A groove that mixes nonpolar side chains with histidines and charged groups poses a chemical problem: a binder has to cover the greasy surface without stripping polar groups of water and leaving them unpaired. The target here, a TetR family transcriptional regulator from Actinomycetes, presented such a site, built mostly from helices.

Target sequence: MPRIDAPTIAEHRAHRRRVLLDAARALLVENPHEAPSLTAVAARAGLPRSSVYEYFPSAKDMLLELVQEVLPNWSRRVNAAMDAAGTPGEKVLAYATANLRLVAEGEHALATALIQSVPGDQVDASTQLMHDQMSQPLCAAVEQLGVPDPATTARLISSVVYTASRMIEDGAETSAVDARVRELLAPFLLGHV

The starting design was a 63-residue minibinder with a leading loop and two helices: KKKKKRPFVFFYLFDHSIDLELSGGLSEEERRRAFRRAFRPARRMLRAADAAERRRRRRRRRR

Backbone model:
């Protein structure tokens, strides 16, 4: 094995690129109202300011790469939780819990910071895709419940998750909020097929 | 001093996405145009709130 104990040039560059992206992510989590500069990212990463341009031509390009990680990861994690659940009602509960967990991890604050930090015409399609990837399986699960008005039901469920998400971002304890959401929704959701 | 809460624009956008998903007859292009009509003003509100927060932080540092 020609490189068992030492990274290749490509592996070393991939690691430095990852360190820079992690630094940018951390700075955005710390201050979600202001996009970090490449200078601040380099300093946080412990890398020379001049070397950052080898990886990203601009702060915008770096932030757009974070968009391509953060938004698909959110929908992927929610979808994985829903896919693992059995009944339509269980899928909706899994949707709720997965979203609250992601919010508690700071992923919503990060996603929000990202979509305002770059030109809107460069992130609108990614934002739409993320939302569609979550709304499609949620709506499908709600329709499978056989309720009289699936559209209104889905929007009400989404409003509960939104309110719970705001409470968590405001400092409420995640497991307590999730428990209240389950208490509110489970009798309805699990009382159907 | 309590901070003003950021607009939760993802709720507005997700509610709109649910509505588009359950609407019949829209092409992919029509869905994309409709999403952009909701996205642009929502993002504008978020940017305005963050700009105001940045101005408040600068004023506090200068006092």
């Amino acid at each position: 094995m020609p490189r068992i104990d030492a990274p290749t040039i490509a592996e070393h560059r991939a690691h430095r690129r990852r360190v820079l992206l992690d630094a940018a992510r951390a700075l955005l989590v710390e201050n979600p109202h202001e996009a970090p500069s490449l200078t601040a990212v380099a300093a946080r990463a412990g890398l020379p300011r001049s070397s950052v341009y080898e990886y990203f031509p601009s702060a915008k390009d770096m932030l757009l790469e974070l968009v391509q990680e953060v938004l698909p990861n959110w929908s992927r994690r929610v979808n994985a939780a829903m896919d693992a659940a059995g009944t339509p009602g269980e899928k909706v509960l899994a949707y709720a819990t997965a979203n609250l967990r992601l919010v508690a991890e700071g992923e919503h604050a990060l996603a929000t910071a990202l979509i305002q930090s770059v030109p809107g015409d460069q992130v609108d399609a990614s934002t739409q895709l993320m939302h569609d990837q979550m709304s499609q399986p949620l709506c499908a699960a709600v329709e499978q419940l056989g309720v009289p008005d699936p559209a209104t039901t889905a929007r009400l469920i989404s409003s509960v998750v939104y309110t719970a998400s705001r409470m968590i971002e405001d400092g409420a304890e995640t497991s307590a909020v999730d428990a209240r959401v389950r208490e509110l929704l489970a009798p309805f959701l699990l009382g159907h097929v | 001093k309590k901070k003003k809460k950021r607009p939760f624009v993802f709720f507005y956008l997700f509610d709109h996405s649910i509505d588009l998903e359950l609407s019949g007859g829209l092409s992919e292009e029509e869905r994309r145009r409709a999403f952009r009509r909701a996205f642009r003003p929502a993002r504008r509100m978020l940017r305005a709130a963050d700009a105001a927060e940045r101005r408040r932080r600068r004023r506090r540092r200068r006092r």

All structures and effects on binding described here were predicted by computation, and none was measured. Each variant was made from the best design so far, called the template.

## Variant 1

The binder received threonine in place of Phe10 and histidine in place of Glu21 in its first helix, with serine in place of Phe35 and tyrosine in place of Phe39 in its second. The three rings had covered target residues including Ile115, Val123, Thr127 and Met130, while Glu21 had hydrogen-bonded to target Gln136.

The variant came out far behind in the prediction, with no reliable placement on the target. Lost nonpolar surface was a likely cause, though no single change could be blamed.

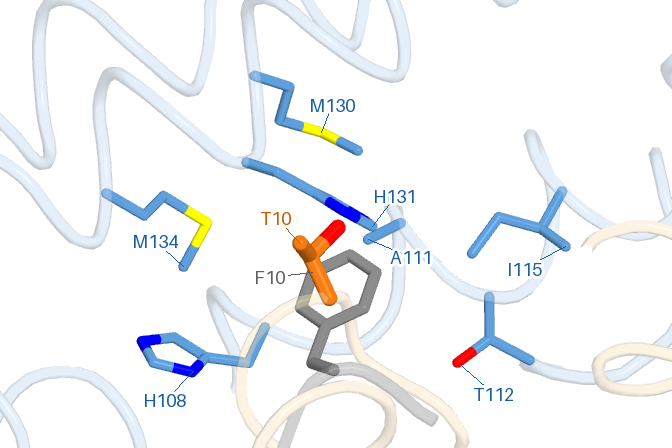
Threonine (orange) in place of binder Phe10 (gray), with target residues including His108, Ile115 and Met130 (blue). The close-ups each come from a single predicted structure, whose polar contacts are dashed; the text goes by what most predictions agree on, which may be fewer bonds.

## Variant 2

This variant had methionine in place of Phe10, which had lain among target His108, Ile115 and Met130, and tyrosine in place of Phe35, which had rested on target Thr127, Gln128 and His131.

The pair was predicted to be helpful, and the variant became the template. Tyr35 and the backbone of Met10 both hydrogen-bonded to target His131. Binder Asp15 gained a hydrogen bond to target Ser158, while binder Arg31 lost its salt bridge to target Asp132. Flexible nonpolar packing and added polar pairing may both have contributed.

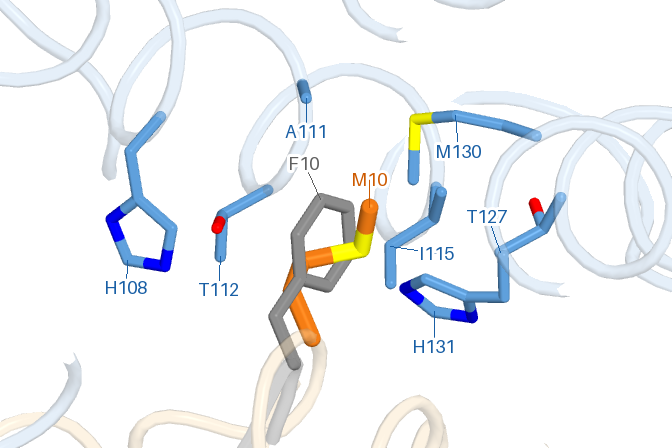
Methionine in place of binder Phe10, with target His108, Ile115, Met130 and His131.

## Variant 3

Methionine in place of Phe14 accompanied serine in place of Leu46. The ring had touched target Tyr95, Met134 and Leu138, and the leucine had covered target Thr112, Ile115 and Gln116.

These changes were predicted to be very harmful, leaving no dependable complex. Small, polar serine probably could not replace leucine's packing, although its effect was not isolated.

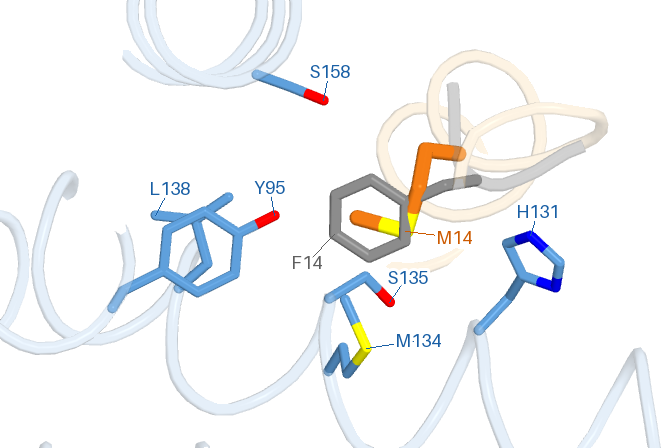
Methionine in place of binder Phe14, with target Tyr95, Met134 and Leu138.

## Variant 4

The changes were histidine in place of Phe8, methionine in place of Arg32, and leucine in place of both Asp50 and Arg57. Phe8, in the loop, had lain against target His108 and Tyr162, and Asp50 had hydrogen-bonded to target His33. Both arginines had only grazed the target.

In the prediction this variant fell far behind, and its position was uncertain. Making a packing residue polar while making a hydrogen-bonding residue greasy may have mismatched both patches.

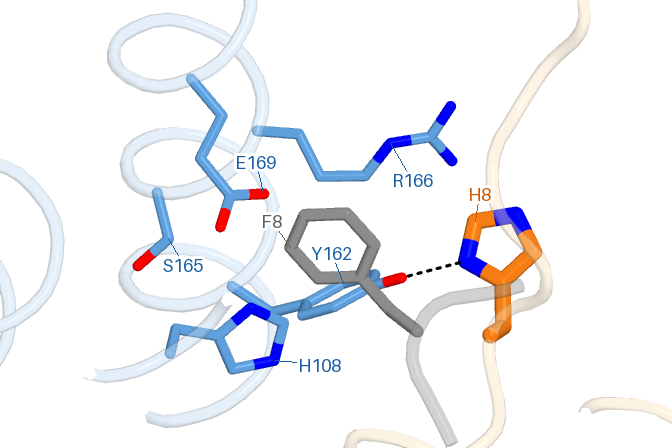
Histidine in place of binder Phe8, with target His108, Tyr162 and Arg166.

## Variant 5

The first helix took tyrosine in place of Met10 and arginine in place of Phe11. Met10 had contacted target Ile115 and Met130, and Phe11 had met target Val161 and Tyr162.

The combination was predicted to be strongly harmful, and no credible binding arrangement emerged. Burying a hydroxyl and a charge against largely nonpolar surface was plausibly costly.

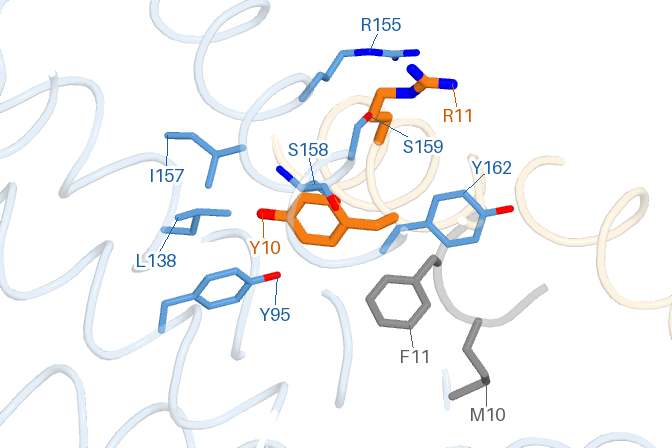
Tyrosine in place of binder Met10 and arginine in place of Phe11, with target Tyr95, Ser158 and Tyr162.

## Variant 6

Isoleucine in place of Met10 again altered the contact with target Ile115 and Met130. Asparagine in place of Asp50 neutralized the hydrogen-bond partner of target His33.

The changes were predicted to be harmless but brought no clear gain, so the template stayed. Ile10 touched target His108, Ala111 and Ile115, while Asn50 hydrogen-bonded to target His33 and Gln116. Apparently position 10 accepted several nonpolar shapes, and position 50 could manage without a charge.

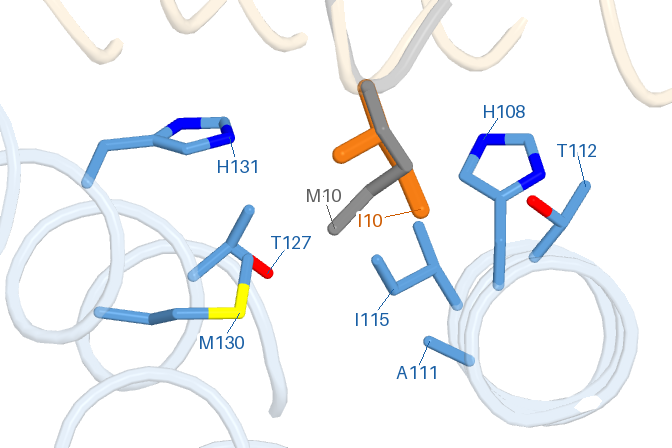
Isoleucine in place of binder Met10, with target His108, Ala111 and Ile115.

## Variant 7

Leucine in place of Lys3 and alanine in place of Leu13 altered residues with little or no target contact. With them came lysine in place of Leu22, which had touched target Cys139 and Ala151, and asparagine in place of Phe39, which had covered target Gly120, Val123, Asp124 and Thr127.

The prediction put this variant far behind, without a trustworthy structure. Polar side chains at two nonpolar contacts offered the likeliest explanation.

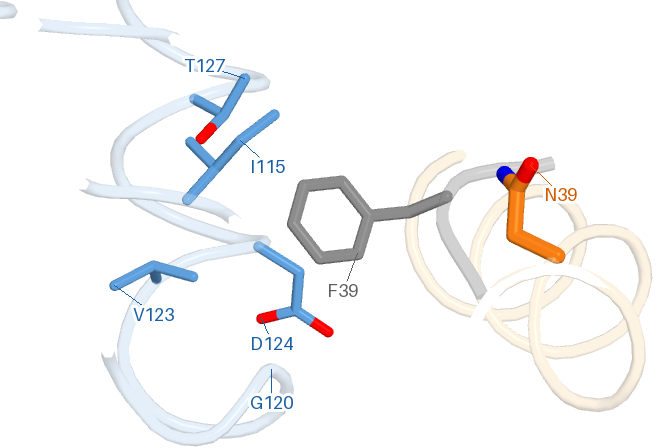
Asparagine in place of binder Phe39, with target Gly120, Val123 and Thr127.

## Variant 8

The loop received arginine in place of Lys5, then near the like charge of target Arg166, and asparagine in place of Arg6, which had hydrogen-bonded to the backbone of target Pro32. The helices received methionine in place of Ile18, a neighbour of target Cys139 and Ala154, and glutamine in place of Arg32, which had brushed target Gln128.

Together they were predicted to be very harmful, and contacts could not be assigned. Losing the reach of Arg6 or the branched shape of Ile18 may have mattered.

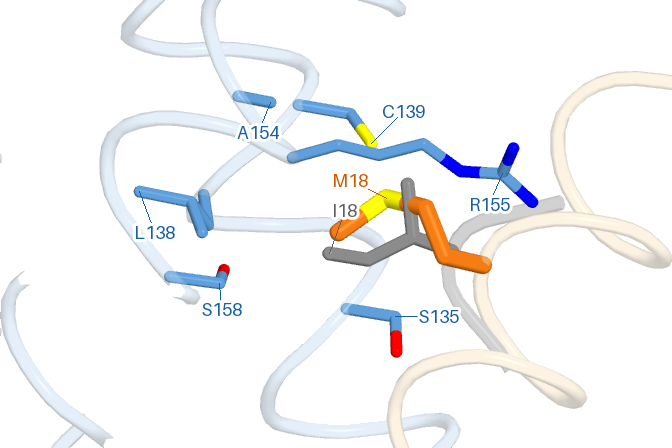
Methionine in place of binder Ile18, with target Cys139, Ala154 and Arg155.

## Variant 9

Glutamate in place of Asp15 lengthened a side chain that had hydrogen-bonded to target Ser158. Leucine in place of Arg60 altered the second helix's tail, where there had been no lasting contact.

This variant came out ahead in the prediction and became the template. Glu15 hydrogen-bonded to target Ser159, binder Arg31 regained its salt bridge to target Asp132, and Leu60 found no steady partner. The longer acid may have suited this polar patch, though the changes were not tested separately.

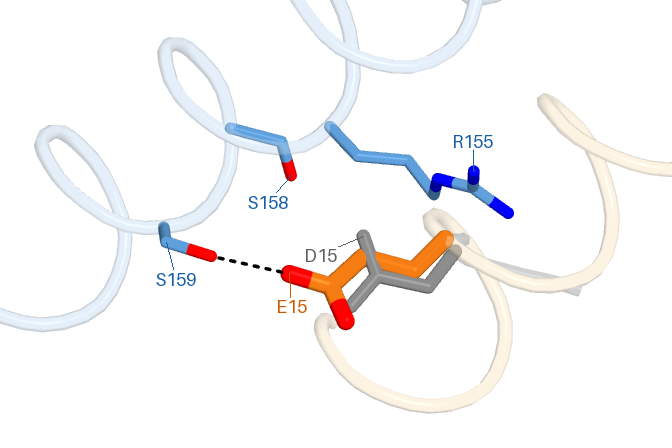
Glutamate in place of binder Asp15, with target Arg155, Ser158 and Ser159.

## Variant 10

Methionine in place of Phe8 and glutamine in place of Phe14 removed rings that had faced target Tyr162 and Met134, respectively. They came with threonine in place of Glu21, which had rested on target Gln136 and Cys139, and proline in place of Glu28, which had lacked a steady partner.

The set was predicted to be helpful and was carried into the template. Met8 kept the ring's neighbours, Gln14 hydrogen-bonded to the backbone of target His131, and Thr21 to target Ser135. Pro28 stayed out of the interface. Binder Phe11 newly reached target Trp74 and Asn99, and binder Arg6 bonded to the backbone of target Ala109. Slimmer side chains may have let the first helix settle more closely.

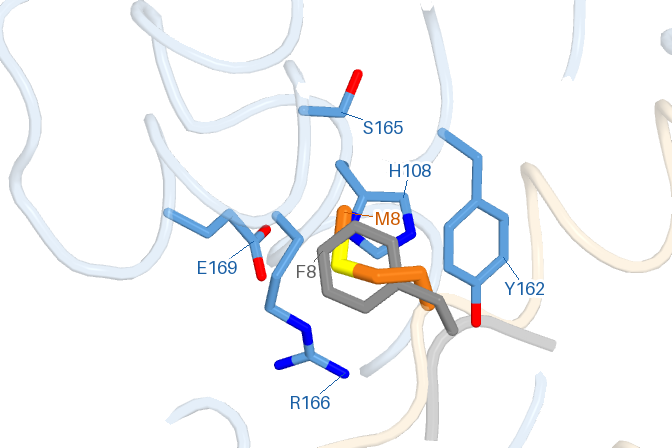
Methionine in place of binder Phe8, with target His108, Tyr162 and Glu169.

## Variant 11

Glutamate in place of Lys5 reversed a charge that, in this template, had paired with target Asp170. Threonine in place of Val9 altered a glancing contact with target His108 and Ile115.

The variant finished far behind in the prediction, with no convincing fit. Repulsion from target Asp170 was a plausible cause, perhaps compounded by added polarity at position 9.

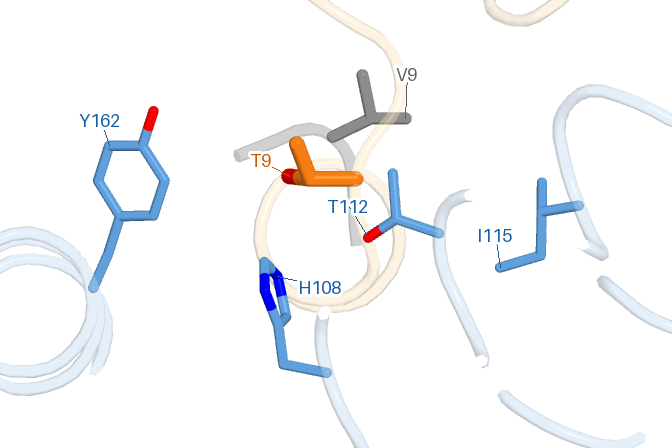
Threonine in place of binder Val9, with target His108 and Ile115.

## Variant 12

This variant combined glutamate in place of Gln14, arginine in place of Glu15, lysine in place of Arg36 and isoleucine in place of Leu46. Gln14 had bonded to the backbone of target His131, Glu15 and Arg36 had formed salt bridges with target Arg155 and Asp124, respectively, and Leu46 had leaned on target Ile115.

The changes were predicted to be severely harmful, leaving the complex unresolved. Arg15 probably repelled target Arg155, and charged Glu14 could not donate a hydrogen bond as glutamine could.

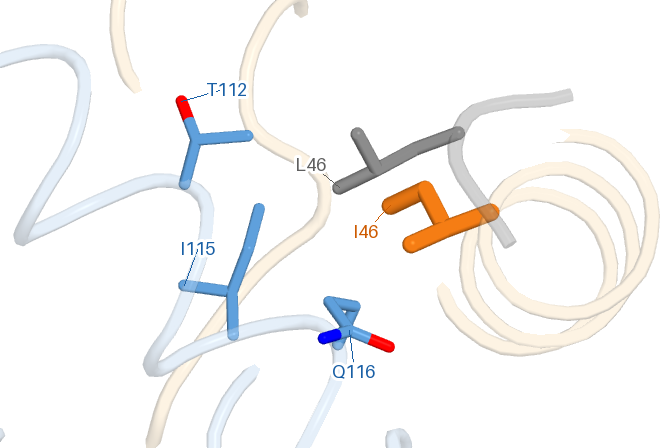
Isoleucine in place of binder Leu46, with target Thr112, Ile115 and Gln116.

## Variant 13

Glutamate in place of Lys5, the partner of target Asp170, was paired with asparagine in place of Leu22, which had covered target Cys139 and Ala151.

The pair came out far behind in the prediction and gave no reliable geometry. Losing a salt bridge and a nonpolar contact together could have explained this.

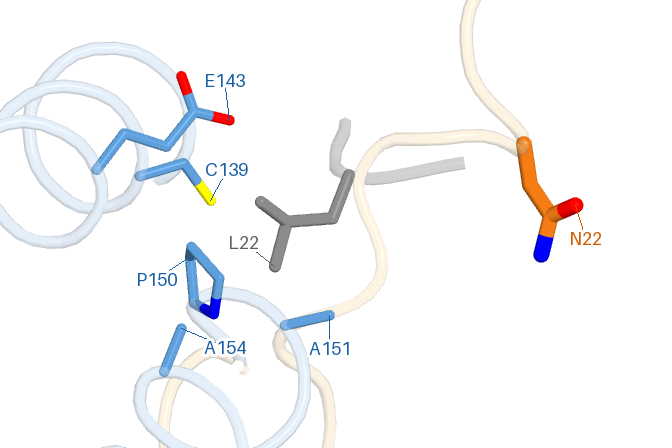
Asparagine in place of binder Leu22, with target Cys139 and Ala151.

## Variant 14

Here glutamate in place of Lys5, opposite target Asp170, came with alanine in place of Glu29, which had made no persistent contact.

This was predicted to be harmful, though less so than the other Glu5 variants. Glu5 lay against target Arg166 instead. Binder Arg6 lost contacts with target Pro32, Ala109 and Thr112, while binder Met8 and Met10 gained backbone hydrogen bonds. The charge reversal seemed to have shifted the loop.

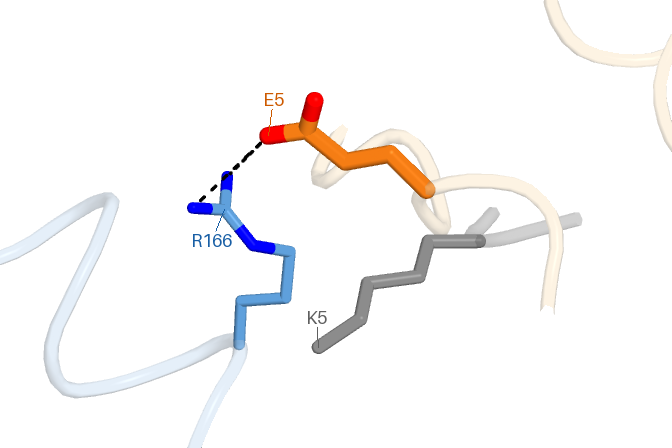
Glutamate in place of binder Lys5, with target Arg166.

## Variant 15

Valine in place of Lys4, a loop residue without a steady partner, accompanied asparagine in place of Leu22, the neighbour of target Cys139 and Ala151.

The prediction left this variant far behind, with no dependable placement. Since Lys5 was intact, suspicion fell on the loss of leucine's nonpolar contact.

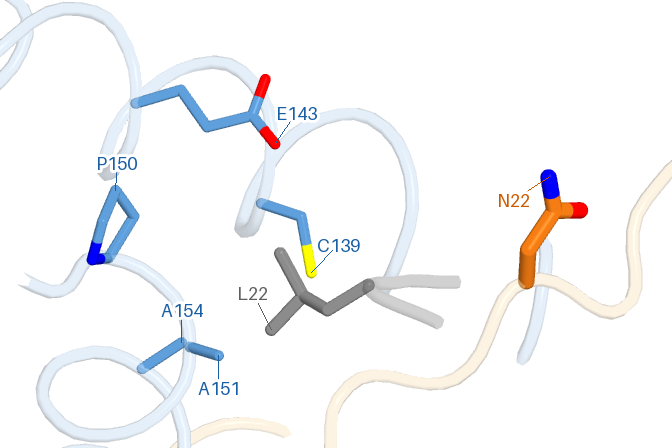
Asparagine in place of binder Leu22, with target Cys139, Ala151 and Ala154.

## What the target asked of a binder

Variant 10 was the best design, far ahead of the start in the prediction and with a confidently modelled interface. It carried Met8, Met10, Gln14, Glu15, Thr21, Pro28, Tyr35 and Leu60.

Final sequence: KKKKKRPMVMFYLQEHSIDLTLSGGLSPEERRRAYRRAFRPARRMLRAADAAERRRRRRLRRR

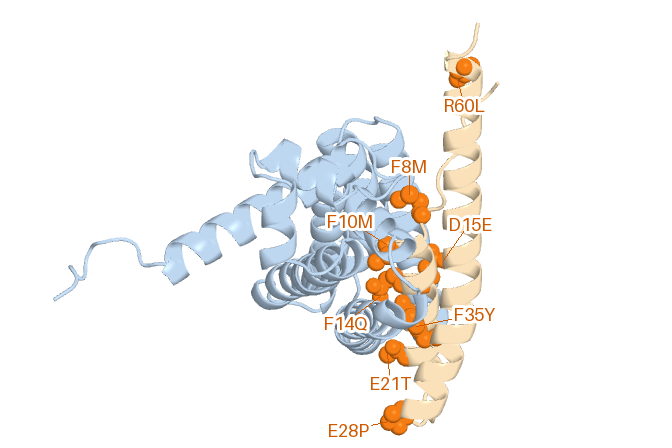
The final complex, with the target pale blue, the binder pale orange and the changed side chains as orange spheres.

The predictions favored nonpolar side chains at binder positions 8, 10, 11, 18, 22, 39 and 46, with no need for a ring at 8 or 10. Around these, they favored hydrogen-bonding groups at 14, 21, 35 and 50, facing target His131, Ser135 and His33, and an arginine at 6 reaching the target's backbone. The preferred charges were complementary: positive at 5, 31 and 36, opposite target Asp170, Asp132 and Asp124, and negative at 15, beside target Arg155.

Because changes always came in groups, these individual preferences remained inferences. The predictions weighed against variants that reversed the charge at 5 or 15 or put polar side chains at the nonpolar positions, a pattern seen repeatedly at binder Leu22.